# Side-chain replacements in a nanobody against a Paramecium BolA-like protein

The nanobody covered a surface of the Paramecium BolA-like protein made up of one helix face, a neighboring strand and nearby loops. Its CDR2 lay mainly against the helix, and its CDR3 ran along the strand. All structures and binding effects described here were model predictions, and experiments might show otherwise.

Target sequence: MNQIKYSFCKVRNLLLQKLTQDFTPEHLSIINESNLHSVPKGSETHFKITIVSNEFENKSHILRHRSIYQSIDNLKNDYKIHAIQITAKTSNEWQKSTEVNPTPSCRGGSKVKSS

Starting nanobody: QVQLVESGGGLVQAGDSLRLSCAASGRTDSIQLVAWFRQAPGKEREFVAAILLVVDYTYYADSVRGRFTISKDNAKNTVNLRMNSLKSEDTAIYYCAADTDSDSVNIINPGGYDYWGQGTQVTVSS

Residues are numbered sequentially along each chain, without an antibody numbering scheme. Every replacement was in the nanobody, and each variant was built from and compared with the working design, the best one up to that point.

## 1. p.Leu52Gln/p.Thr100Ser

This pair was predicted to bind worse. Leu52 in CDR2 had rested against Leu16 on the target helix, whereas Thr100 in CDR3 had no stable partner. The variant could not be placed reliably on the target. A polar amide may have suited Leu16 poorly, but the replacements were not separated here.

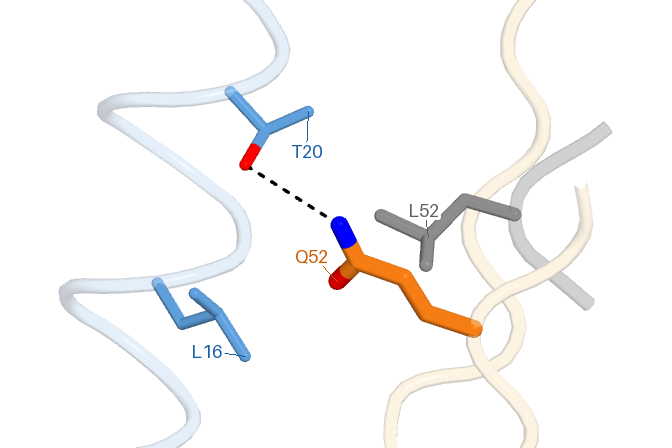
p.Leu52Gln beside target Leu16 and Thr20, with the old side chain in gray, the new one in orange and target residues in blue. Dashes in these pictures mark polar contacts in a single prediction; the text follows the consensus of the predictions, so the two can differ.

## 2. p.Asp103Trp

The calculation disfavored p.Asp103Trp. In CDR3, Asp103 had paired its backbone with target Ile30, contacted Ile31 and hydrogen-bonded to the Gly108 backbone. No dependable binding mode emerged with tryptophan, whose large ring may not have fitted this closely surrounded polar site.

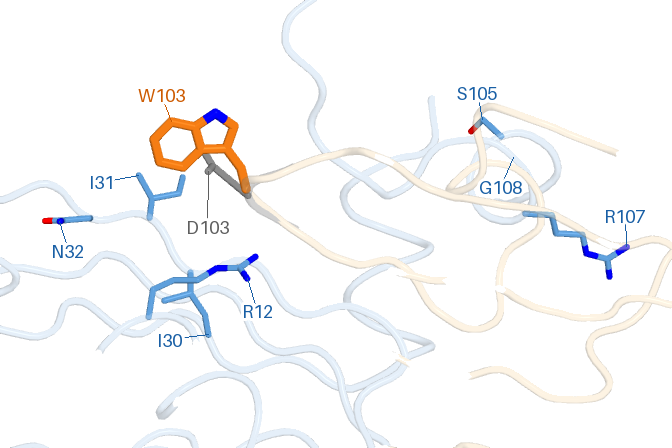
p.Asp103Trp with nearby target residues, including Arg12, Ile30, Ile31 and Gly108.

## 3. p.Tyr59His

Histidine at position 59 was expected to enhance affinity and entered the working design. The CDR2 tyrosine had leaned on target Thr20 and Thr24, while the smaller histidine only grazed Thr24, Pro25 and Glu26. The nanobody shifted: its Val55 reached target Leu16 and its Ser104 hydrogen-bonded to Ser29, although its Gln32 lost a hydrogen bond to Arg12. The benefit may have come from this reseating more than from histidine's own contacts.

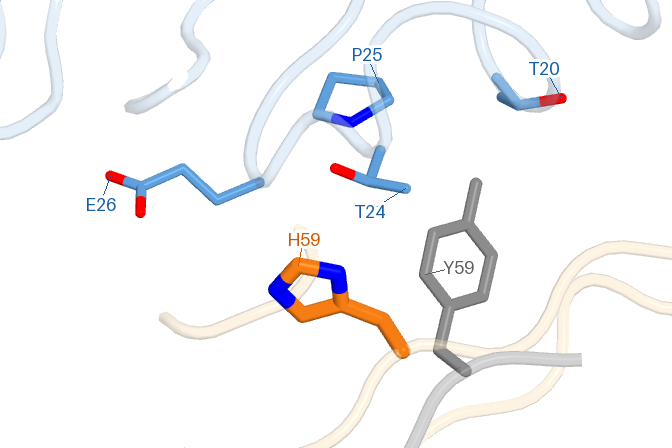
p.Tyr59His near target Thr20, Thr24, Pro25 and Glu26.

## 4. p.Gly112Val

This replacement was computed to be strongly unfavorable. Gly112 in CDR3 had made no lasting target contact, yet the valine variant had no reliable placement. Contacts did not explain this, though the loop may have needed a backbone shape that glycine adopts easily.

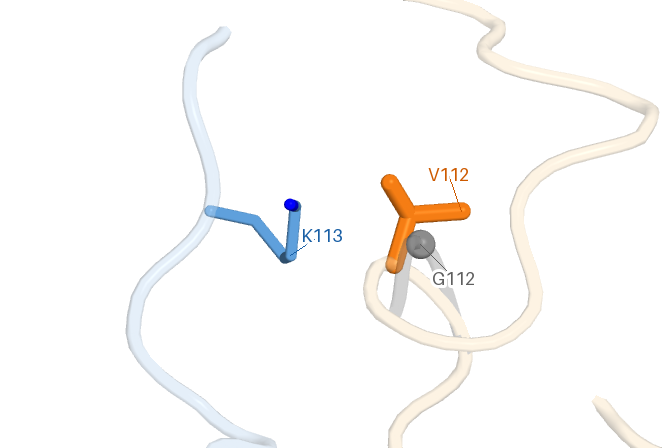
p.Gly112Val, overlaid on the earlier design's pose, near target Lys113.

## 5. p.Val54Glu/p.His59Val

Together these were predicted to bind much worse. Both CDR2 residues had made only light contact, Val54 with target Asn13 and Leu16, and His59 with Thr24 through Glu26. The variant's position was uncertain. A charge near Leu16 might have been costly, but either replacement could have been responsible.

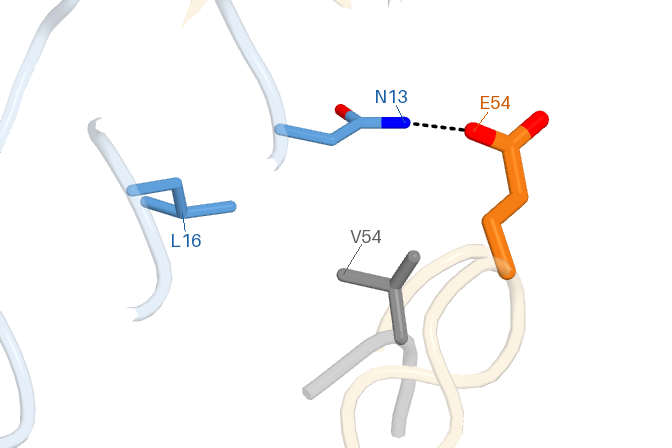
p.Val54Glu beside target Asn13 and Leu16.

## 6. p.Leu52Gln

On its own, p.Leu52Gln was predicted to be strongly deleterious. Leucine had met target Leu16, and glutamine again left the complex without a well-defined arrangement. Because the two side chains are similar in size, the result suggested a need for nonpolar surface here.

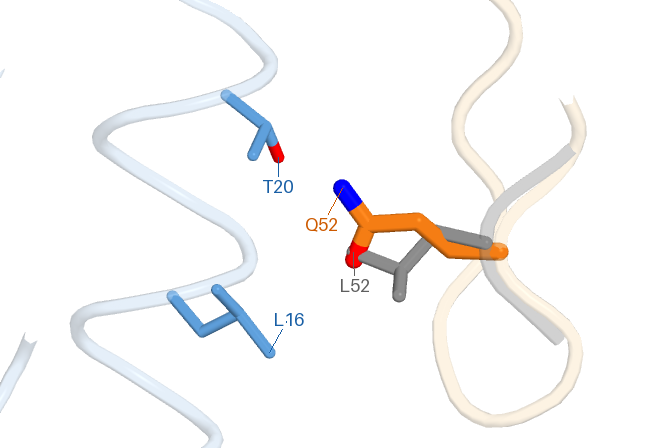
p.Leu52Gln, overlaid on the earlier design's pose, beside target Leu16 and Thr20.

## 7. p.Val105Phe

The calculation strongly favored p.Val105Phe, which was carried forward. Valine in CDR3 had formed a backbone hydrogen bond with target Leu28. Phenylalanine kept that bond and also reached Leu16, probably burying more of the hydrophobic patch on the helix. The binding mode shifted, and nanobody Asp103 gained a salt bridge with target Arg12.

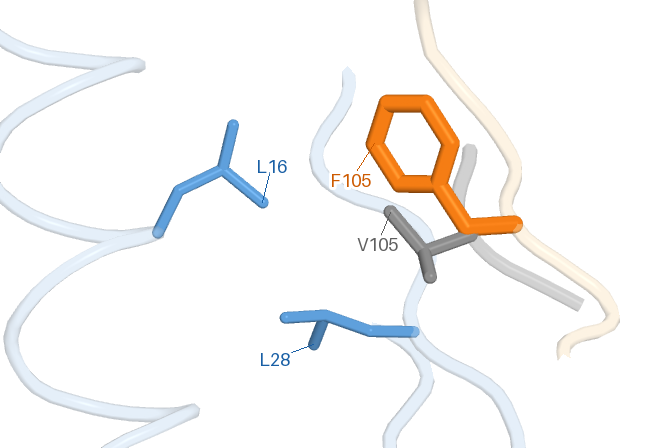
p.Val105Phe with target Leu16 and Leu28.

## 8. p.Tyr57Asp

Aspartate at position 57 was expected to reduce affinity greatly. The CDR2 tyrosine had covered target Thr20, Thr24 and Pro25 and hydrogen-bonded to the Pro25 backbone. Aspartate offered only a hydrogen bond to Thr20. Nanobody Phe105 gained a backbone hydrogen bond to target His27, but the Asp103 salt bridge disappeared. A short, charged side chain apparently could not replace the broad ring.

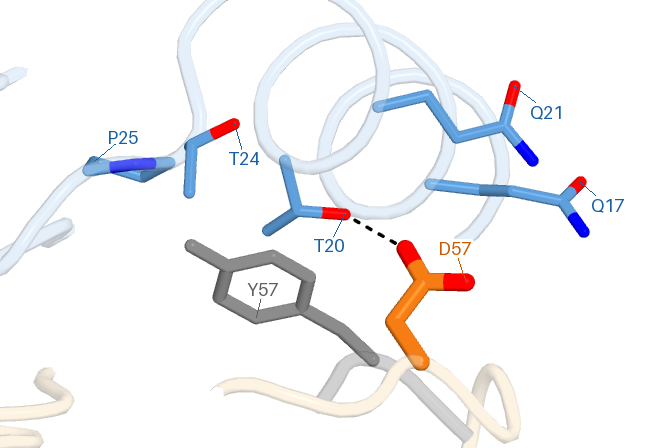
p.Tyr57Asp among target Gln17, Thr20, Gln21, Thr24 and Pro25.

## 9. p.His59Gly/p.Phe105Lys

This combination was strongly disfavored by the calculation, and no trustworthy complex emerged. Glycine removed the side chain that had skimmed target Thr24 through Glu26, while lysine put a charge where phenylalanine had met Leu16. The latter seemed chemically the harsher change, but was not tested alone.

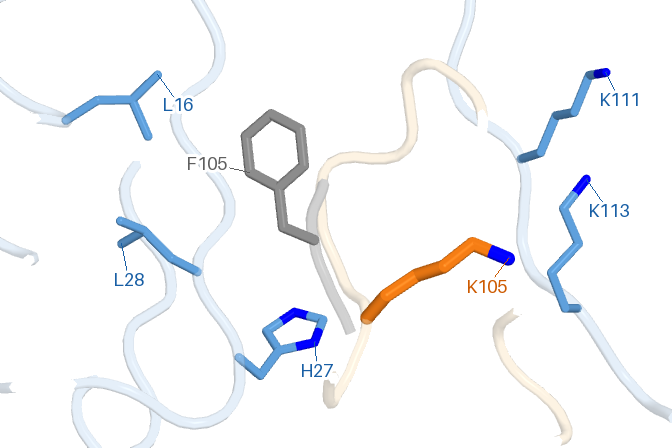
p.Phe105Lys, overlaid on the earlier design's pose, with target residues including Leu16, His27 and Leu28.

## 10. p.Val54Leu/p.Ser102Glu

These replacements were predicted to be beneficial, and both joined the working design. Valine had brushed target Tyr6, Asn13 and Leu16, whereas the longer leucine settled against Asn13. In CDR3, glutamate retained serine's backbone hydrogen bond to target Arg12 and added a salt bridge with Lys5. Closer packing and charge pairing were both plausible contributors.

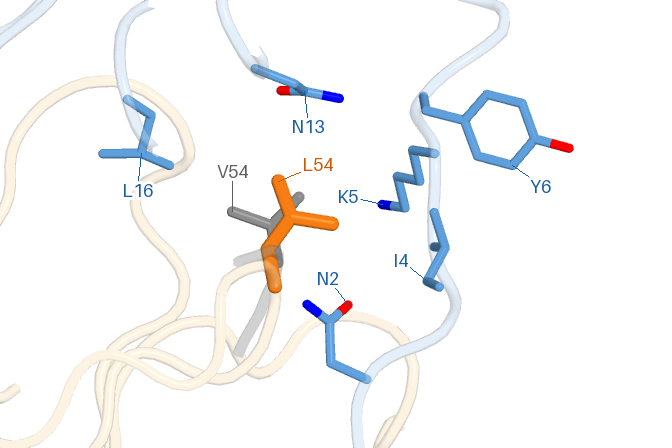
p.Val54Leu with target residues including Tyr6, Asn13 and Leu16.

## 11. p.Asp99Glu

Lengthening this CDR3 acid was predicted to be neutral, so Asp99 stayed. Although the nanobody shifted, neither aspartate nor glutamate held a consistent target contact.

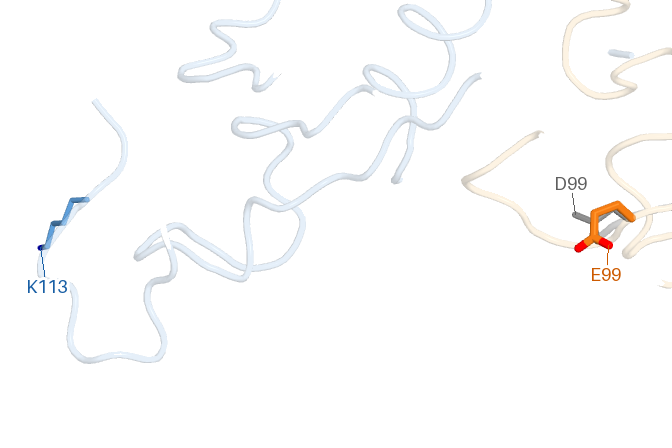
p.Asp99Glu near target Lys113.

## 12. p.Ile31Ala/p.Leu52Ala

The double alanine variant was predicted to bind far worse. Position 31 in CDR1 had no stable target contact before or after, while Ala52 no longer reached target Leu16. The nanobody also lost the contact of Leu54 with Asn13, the Tyr57 hydrogen bond to the Thr24 backbone and the Asp103 salt bridge, though Asp103 gained a backbone hydrogen bond to Ser29. This fitted a need for nonpolar bulk at 52, without excluding a structural role for Ile31.

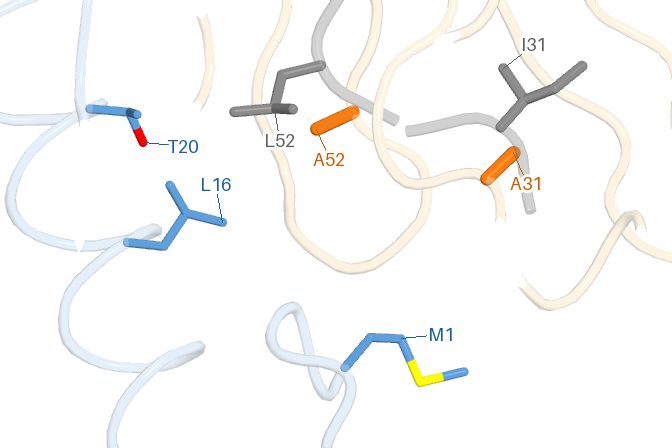
p.Leu52Ala and p.Ile31Ala with target Met1, Leu16 and Thr20.

## 13. p.Val55Leu/p.Asp99Trp

This pair was computed to be highly unfavorable. Val55 in CDR2 had sat against target Leu16 and Gln17, while Asp99 had no regular partner. The variant could not be positioned with confidence. Either larger side chain might have crowded the helix or distorted its own loop.

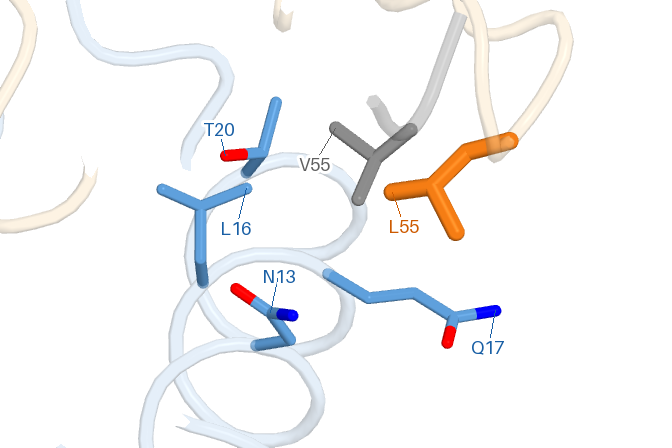
p.Val55Leu beside target Asn13, Leu16, Gln17 and Thr20.

## 14. p.His59Met

Methionine was expected to leave affinity essentially unchanged, and His59 was retained. It lay against target Pro25 and Glu26, which histidine had only skimmed. Closer contact at this position thus brought no evident advantage.

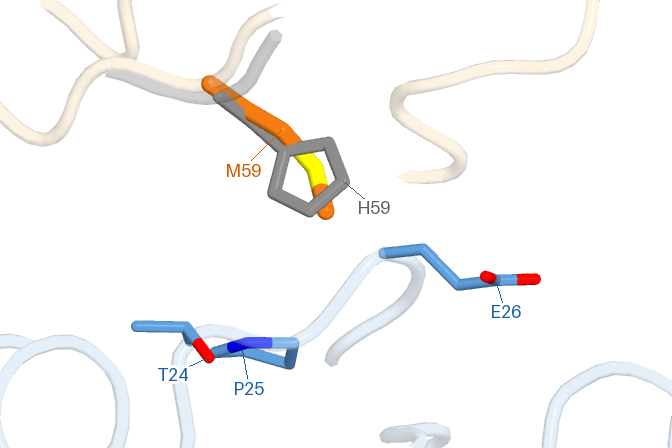
p.His59Met near target Thr24, Pro25 and Glu26.

## 15. p.Asp114Trp

The calculation was indifferent to p.Asp114Trp, which was not kept. The CDR3 aspartate had made glancing contact with target Lys111 and Lys113. Tryptophan rested against Lys111, and nanobody Asp99 formed a salt bridge with that lysine. Contacts with this presumably mobile tail may have been worth little.

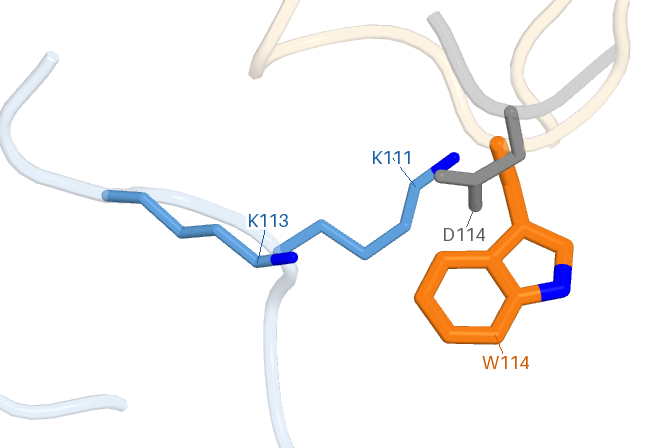
p.Asp114Trp with target Lys111 and Lys113.

## 16. p.Ile107Val

Valine at this CDR3 position was expected to reduce affinity sharply. Like isoleucine, it contacted target Glu26 and paired with its backbone, but the nanobody shifted. Its Leu52 left target Leu16, and it lost the Tyr57 bond to Thr24 and the Asp103 salt bridge. New contacts of Phe105 with target Thr20 and His27, and a backbone hydrogen bond between Asp103 and Arg12, did not compensate. Isoleucine's extra methyl group may have helped seat the loop.

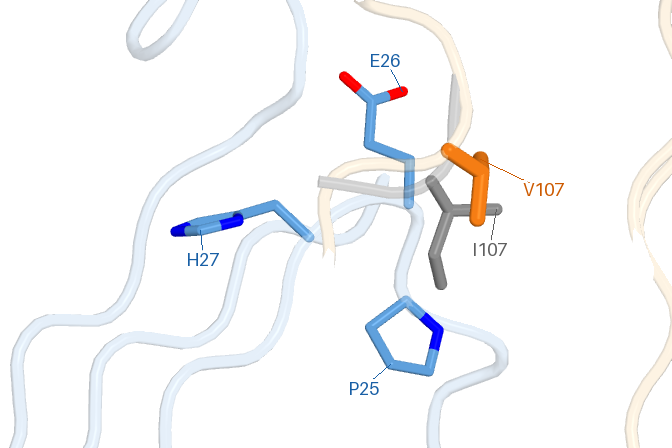
p.Ile107Val beside target Pro25, Glu26 and His27.

## What the predictions favored at this surface

The best design overall, variant 10, carried p.Val54Leu/p.Tyr59His/p.Ser102Glu/p.Val105Phe. It had a confidently modelled interface and was predicted to bind far better than the starting nanobody.

Final nanobody: QVQLVESGGGLVQAGDSLRLSCAASGRTDSIQLVAWFRQAPGKEREFVAAILLLVDYTHYADSVRGRFTISKDNAKNTVNLRMNSLKSEDTAIYYCAADTDEDSFNIINPGGYDYWGQGTQVTVSS

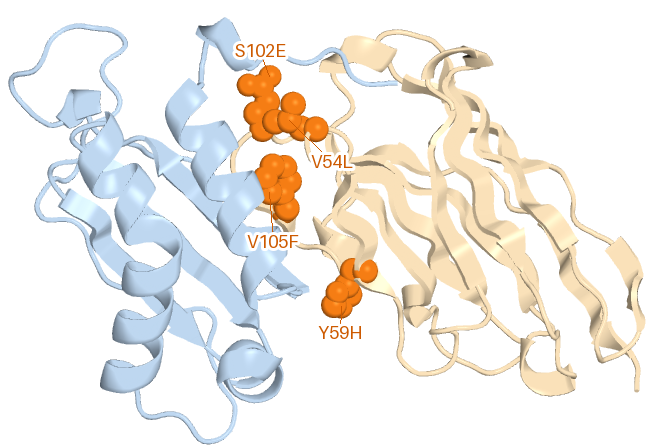
The final complex, with the target in pale blue, the nanobody in pale orange and side chains that differ from the start as orange spheres.

The predictions favored nonpolar cover for target Leu16, supplied by nanobody Leu52, Val55 and Phe105, with the broad ring of Tyr57 over target Thr20, Thr24 and Pro25. Nanobody positions 103, 105 and 107 paired their backbones with target Ile30, Leu28 and Glu26, and isoleucine was preferred to valine at 107. Acidic Asp103 and Glu102 matched target Arg12 and Lys5, although the benefit of Glu102 was seen only together with Leu54. At position 59, histidine was preferred to tyrosine, and methionine did about as well.

The calculations argued against a polar side chain at 52, a short acid at 57, a bulky ring at 103 and valine in place of Gly112. Added contacts with the target's lysine-rich tail brought no predicted gain.